Q: What is the target?

A: Ribose 5-phosphate isomerase A from Halalkalibacter hemicellulosilyticus, or possibly one domain of it. The site is an exposed strand with a helix and loops nearby.

Q: Here is the target sequence: MACSTLGLPTTTLLNARPDWSFDGADEVDPKKSLIKGRGGAMFAEKIVMKACTENYILVDQSKFVSRLGEKFPVPVEVDPRALHLVETELEGLDATEITLRMAVGKDGPVITEAGNLILDVHFDEIPVTYERDIKAIPGVIETGLFIGFPIEVLTT

And here is the starting 68-residue minibinder: GKFPSFRVVVFPDEFDDFKKGLKKPLKKHGLDVDTTNMTMEELIEFMREYGIELFVADPETSEFRRFR

Backbone model:
């Protein structure tokens, strides 16, 4: 049953200093690096995981990959003002396909809670530096690459 | 300390898997309880009894909903 039936109050990260996180992932590689953000929440997901001392990643066997990008594109949240700059810079990082994520059931692109767009980006290879390199492009808010977080994988 | 030691955040699409997966972290921290088959009400009551504050993240609003 959804948690809303229990009359739960709302709060923010500043009022709740989390110790553990539980979340899914789209891909998990052998070094426990992740692709996340298919749900459009990569900014919040990364903040929570960075704040926590223990992060538990709940996945079934289908999410294990030999290398990131094998099954899913990398999501990149972008300020709309920087859309074309970010696309150009991603091409310079050897992106093979860049798709603006479109909303389901209404006209236009997905708009995140913060008012941003999402690019779904395909790479043939994803060097470990790409989390940093993509994040450094002006106008990138966050990426779906989660590299170097302390995680424990829980196979479901 | 200033705050309870066990503040847990779960993203809503993972809730059933969270209940199944919680057993191992609890046991690692000294609590041998199987939460897999608990109802939502039982889980909330268990967590309250043990001082575990559960938050459910809302990915669309960036809000965290606290269970009490």
């Amino acid at each position: 049953m959804a948690c809303s039936t229990l009359g739960l109050p709302t709060t923010t990260l500043l009022n709740a200093r989390p110790d553990w996180s539980f979340d899914g992932a789209d891909e998990v590689d052998p070094k426990k690096s992740l692709i996340k953000g298919r749900g459009g929440a990569m900014f919040a997901e990364k903040i929570v995981m960075k704040a926590c001392t223990e992060n538990y990643i709940l996945v079934d066997q289908s999410k294990f990959v030999s290398r990131l990008g094998e099954k899913f594109p990398v999501p990149v949240e972008v300020d709309p003002r920087a859309l074309h700059l970010v696309e150009t810079e991603l091409e310079g990082l050897d992106a093979t396909e860049i798709t603006l994520r479109m909303a389901v059931g209404k006209d236009g692109p997905v708009i995140t809670e913060a008012g941003n767009l999402i690019l779904d980006v395909h790479f043939d290879e994803i060097p470990v530096t790409y989390e940093r390199d993509i994040k450094a492009i002006p106008g990138v808010i966050e990426t779906g690459l989660f590299i170097g977080f302390p995680i424990e994988v829980l196979t479901t | 300390g200033k705050f309870p030691s066990f503040r847990v955040v779960v993203f809503p699409d993972e809730f059933d898997d969270f209940k199944k997966g919680l057993k191992k972290p609890l046991k690692k921290h000294g609590l041998d309880v199987d939460t897999t088959n608990m109802t939502m009400e039982e889980l909330i009551e268990f967590m309250r009894e043990y001082g575990i504050e559960l938050f459910v993240a809302d990915p669309e609003t960036s809000e965290f909903r606290r269970f009490r």

How do they meet?

A: The structures and changes in binding are all computed, not measured. The binder's first strand pairs with the target backbone from D19 to F22. Its first helix covers target W20, F22 and Y56, and its third strand runs beside target T11. This design is the first template, the best so far, on which each candidate is built and against which it is judged.

Q: What do the binder edits R7F, E14R and L22M do?

A: The candidate is predicted to bind worse. F7 keeps the strand pairing and M22 still touches target F22, but R14 leaves target D23 and G24 and lies near the positive target K63. Binder F11 also loses its backbone bond to target F22, so weaker pairing may contribute.

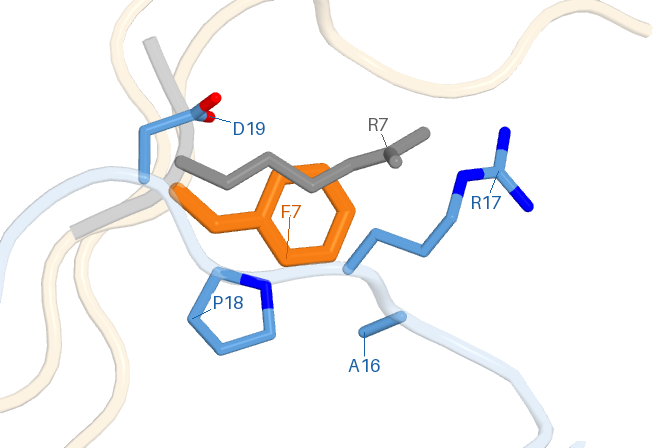
R7F beside target A16, R17, P18 and D19, with the old side chain gray, the new one orange and target residues blue. In every panel, a dashed line is a polar contact in that particular model; only those that persist from model to model count as bonds in the text.

Q: What about D17N, F18Y, K28H and E63D?

A: Predicted binding is far worse, with no reliable placement of the binder. In the template, D17 rests on target L58 and T156, F18 on target F22, and K28 forms salt bridges with target E54 and E152. Which edit does the damage is unclear.

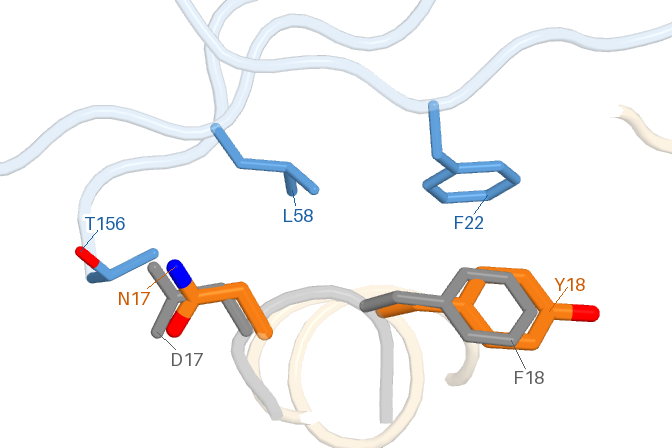
D17N and F18Y with target F22, L58 and T156.

Q: And R7K, H29I and F55Y?

A: The prediction is essentially unchanged. K7 preserves the backbone bonds, which need no particular side chain. I29 stays on target W20 without histidine's hydrogen bond to target E54, and Y55 touches target L13 in place of T11.

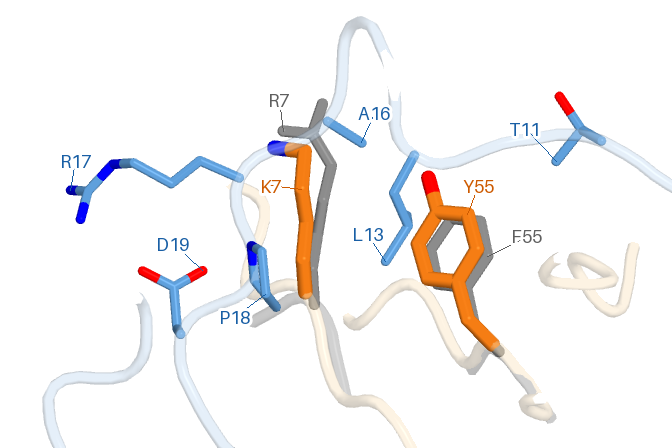
R7K and F55Y near target T11, L13, A16 and P18.

Q: How do F11M, P25E and S62Y fare?

A: They are predicted to bind worse. M11 loses target E45 and V48, while Y62 gains target A41 and A44. P25 sat against target W20, F22, Y56 and L154; glutamate keeps only W20 and Y56. It hydrogen-bonds to Y56, but its charge approaches the acidic target E54 and E152, a plausible cost.

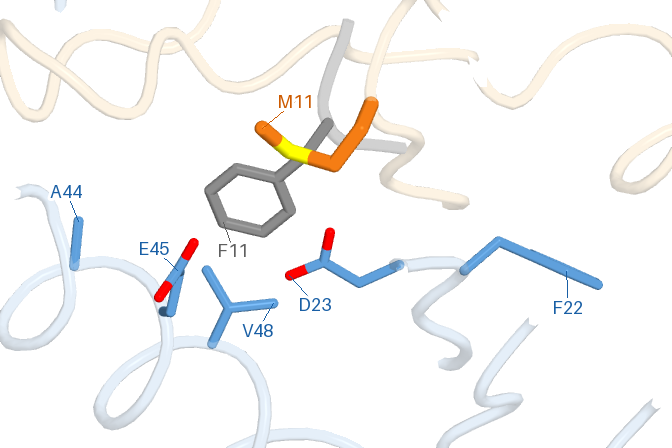
F11M among target F22, D23, E45 and V48.

Q: What comes of V10M, E14F, T61K and R66F?

A: Binding is predicted to stay about level. F14 removes a negative charge beside target D23, and F66 adds packing on target P9. However, M10 only grazes target F22, which valine packed against, and binder K28 loses its bridge to target E152. Gains and losses may cancel.

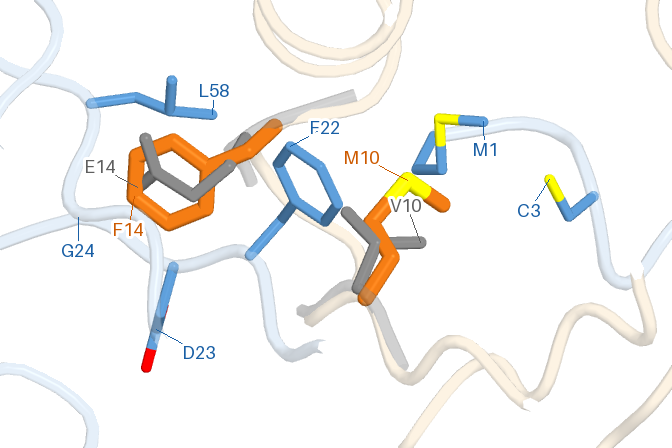
E14F and V10M with target F22, D23 and G24.

Q: Suppose the edits are F11K, D17N, E41L and T61E?

A: That candidate is predicted to bind far worse. K11 forms salt bridges with target D23 and E45, but nears the positive target K36 and gives up phenylalanine's contact with V48. N17 keeps its neighbours, and positions 41 and 61 contribute little contact. The binder shifts, pulling its V9 off target V48 and its V10 off target F22. New salt bridges evidently need not mean a better fit.

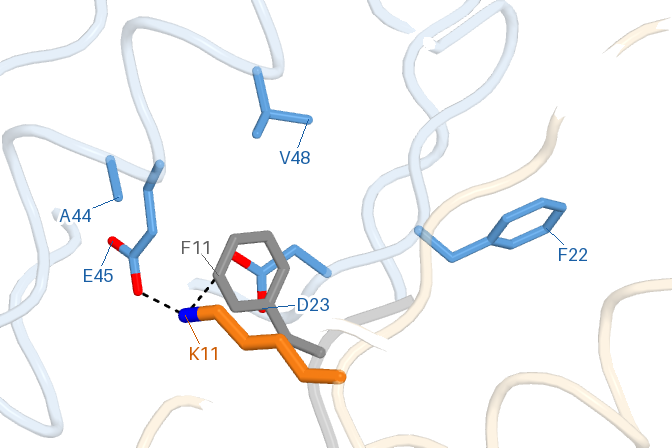
F11K with target F22, D23, E45 and V48.

Q: What happens with F3Y, F6H, V9T and P25S?

A: Far worse binding is predicted, in a different orientation. H6 moves from target W20 toward F22, T9 loses valine's strand pairing, and S25 retains only target Y56. Y3 finds target R17 and P18. Making several nonpolar contacts polar at once may undermine the original fit.

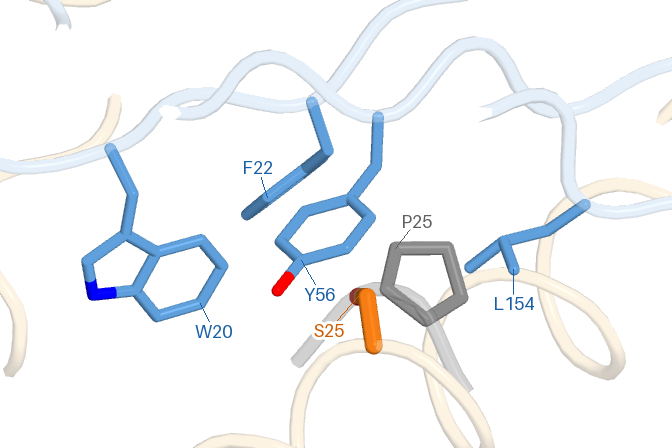
P25S with target W20, F22, Y56 and L154, the old binder laid onto the new pose.

Q: And D17E, P25E, V56A and F67L?

A: These are predicted to bind far worse, and no dependable pose emerges. Glutamate again replaces a proline that faced aromatic rings near acidic residues. V56 and F67, which both touched target C3, also shrink, so the cause remains open.

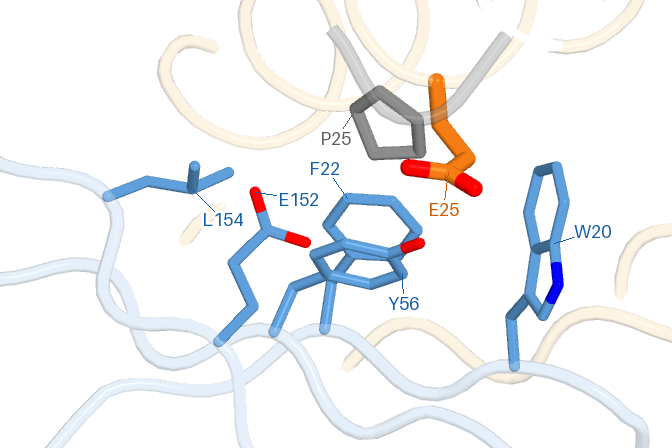
P25E with target W20, F22, Y56, E152 and L154.

Q: How about F11L, E14H, K28N and T61R?

A: The candidate is predicted to bind about as well as the template. L11 keeps the backbone bond to target F22 but loses E45 and V48. H14 hydrogen-bonds to the backbone of target G24, and R61 only brushes the target. N28 gives up lysine's salt bridges, which suggests they are dispensable in this combination.

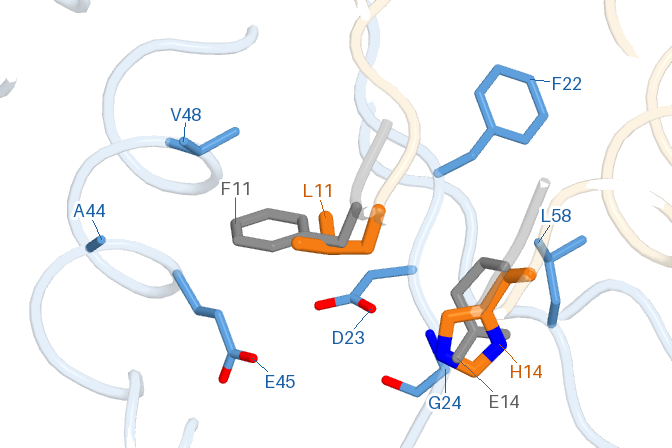
F11L and E14H with target F22, D23, G24, E45 and V48.

Q: What do V8Y, R65F, R66G and R68F give?

A: Much worse predicted binding, with the binder's position uncertain. V8 sat against target W20 and F22, where tyrosine may be too bulky. R66 bonded to the backbone of target P9, and glycine could loosen that strand. The other replaced arginines had little contact.

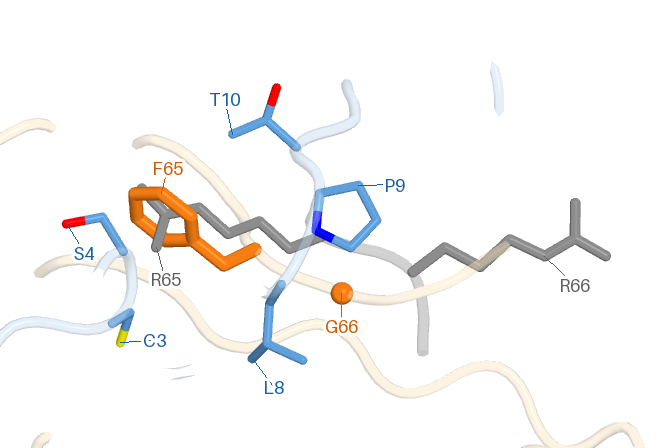
R65F and R66G near target C3, L8, P9 and T10.

Q: What about K28I, E60R, E63L and F64T?

A: This candidate is predicted to bind far worse and has no trustworthy pose. E60 and E63 were peripheral, but F64 lay on target T12, L13 and V48, and threonine offers much less nonpolar surface. Isoleucine also removes K28's charge. Neither explanation is tested alone.

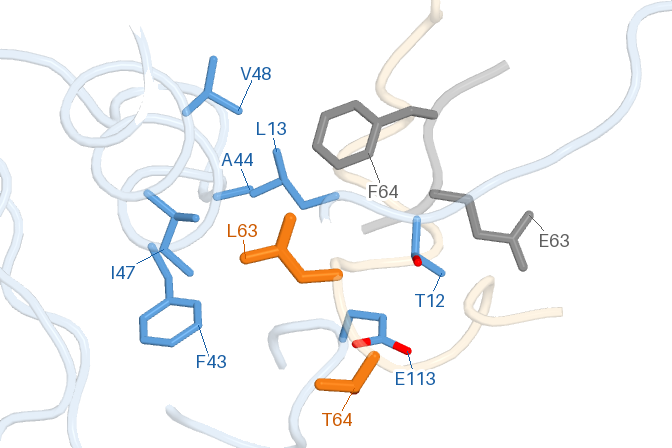
F64T and E63L near target T12, L13 and V48, the variant laid onto the earlier design's pose.

Q: And F11H, E14D and P25A?

A: Little changes in predicted binding. H11 keeps the backbone bond to target F22 while losing E45 and V48, and D14 drops out of steady contact. A25 still touches target W20, F22 and Y56, so a small nonpolar residue seems able to replace proline.

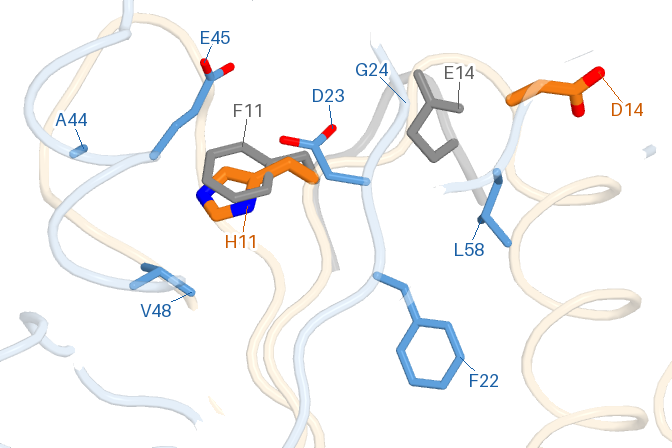
F11H and E14D with target F22, D23, G24, E45 and V48.

Q: What is the result of E14N, D17N, K28I and E63S?

A: It is predicted to bind far worse, without a credible pose to inspect. The edits remove charges that lay beside target D23, L58 and E54, among others. Every candidate that alters D17 has fared badly, though always with other edits present.

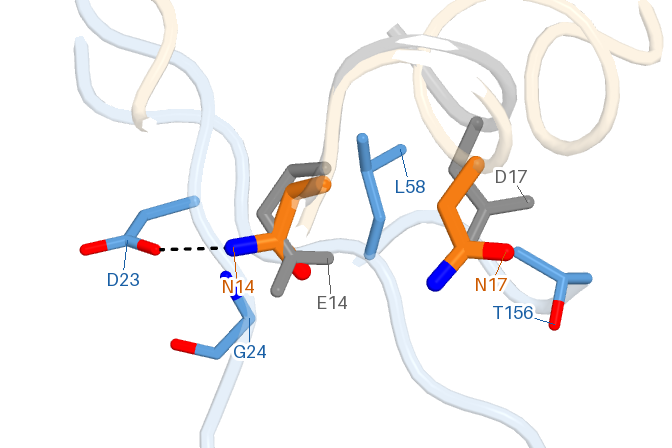
E14N and D17N with target D23, G24, L58 and T156.

Q: How do L26V, H29F and F55M compare?

A: They are predicted to bind far worse. V26 loses a faint contact with target W20, and M55 touches target A16 instead of T11. F29 stays on W20 without the hydrogen bond to target E54, but I29 lacked that bond with no net penalty. The contacts do not explain so large a drop.

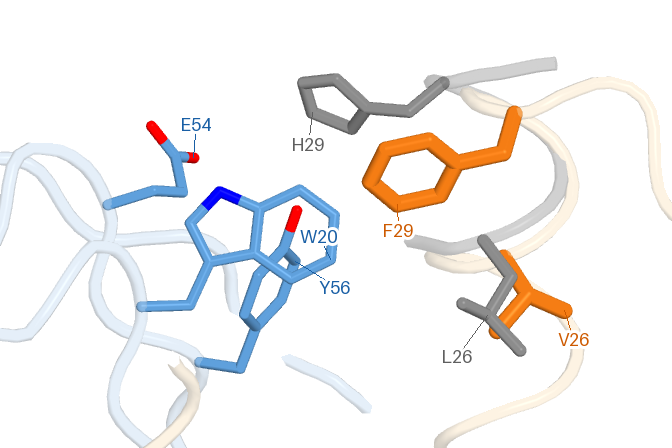
H29F and L26V near target W20, E54 and Y56.

Q: And V10I, L22D and V56L?

A: Predicted binding falls sharply. I10 hardly reaches target F22, D22 leaves it, and L56 loses target C3. Aspartate is a poor substitute for leucine against an aromatic ring, and it may also disturb the helix, whose K24 loses a salt bridge to target E152.

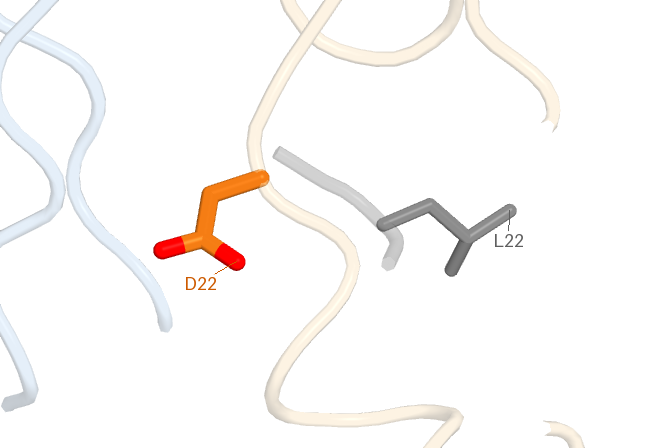
L22D, the old binder laid onto the new pose, with no target residue close enough to draw.

Q: What follows from S5W, P59D and F64W?

A: The binder is predicted to bind far worse, in another pose. W5 lands on target L13, R17 and P18, while D59 has no steady partner. W64 leaves phenylalanine's place by target L13 and V48 for G39. The large rings may not fit the original arrangement.

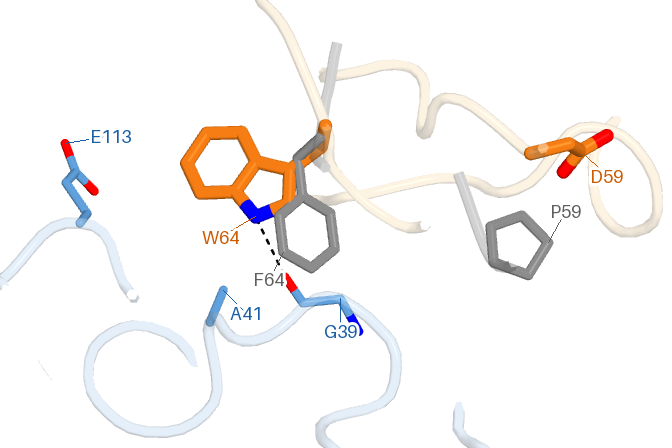
F64W and P59D with target G39, A41 and E113, the old binder laid onto the new pose.

Q: What about K2V, V9A, S62A and F64L?

A: This candidate is predicted to bind better and becomes the template. A9 loses target V48 but keeps the strand pairing. A62 packs against target A44 and I47, where serine had no steady contact. L64 moves its backbone bond from target T11 to L14 and touches P18, while position 2 stays out of contact. Smaller side chains at 9 and 64 may let the binder settle into its shifted pose, though no edit is isolated.

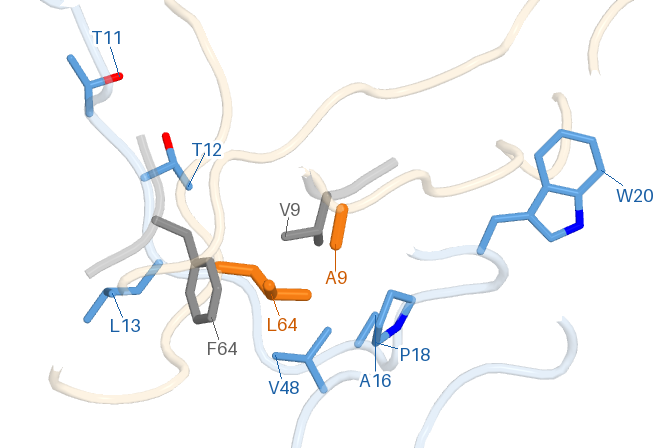
F64L and V9A with target T11, L13, P18, W20 and V48.

Q: And F6L, G21N and H29R on that template?

A: They are predicted to bind far better and are carried forward. L6 keeps phenylalanine's contacts with target D19 and W20, and R29 rests on W20 as histidine did. N21 packs against target L58 and L154, which glycine scarcely reached. Filling that gap, and perhaps steadying the helix, could help, but the credit belongs to the edits together.

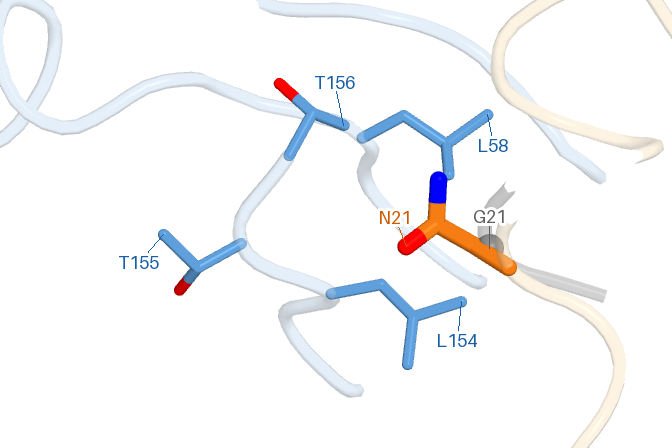
G21N with target L58, L154, T155 and T156.

Q: Which design is best overall?

A: That last one, predicted to bind far better than the start, with a confidently modelled interface. It carries K2V, F6L, V9A, G21N, H29R, S62A and F64L.

Its sequence is: GVFPSLRVAVFPDEFDDFKKNLKKPLKKRGLDVDTTNMTMEELIEFMREYGIELFVADPETAELRRFR

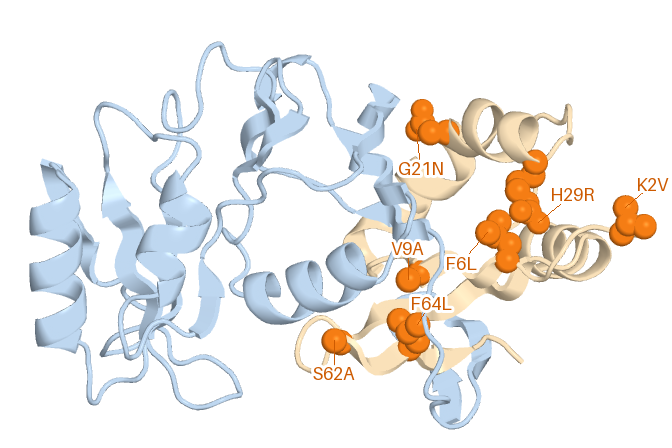
The final complex, with the target pale blue, the binder pale orange and side chains that differ from the start as orange spheres.

Q: What does this target want from a binder?

A: The predictions favor backbone pairing from binder positions 7, 9 and 11 to the target's D19 to F22 stretch, with nonpolar cover over target W20 and F22. Binder L6, V8, V10, F18 and L22 supply that cover, along with proline or alanine at 25, and R29 lies against W20. Binder D17 and N21 meet the area around target L58, and D17 is safest kept. The favored combination also has alanine at 9, alanine at 62 against target A44 and I47, and leucine at 64 by target L13 and P18.

Binder positions 11, 14 and 28 accept some substitutions, and extra salt bridges are no guarantee of better predicted binding. The predictions argue against acids at 22 or 25, lysine at 11, and bulkier rings at 8 or 64. Since the edits always come in groups, these preferences for individual positions remain inferences.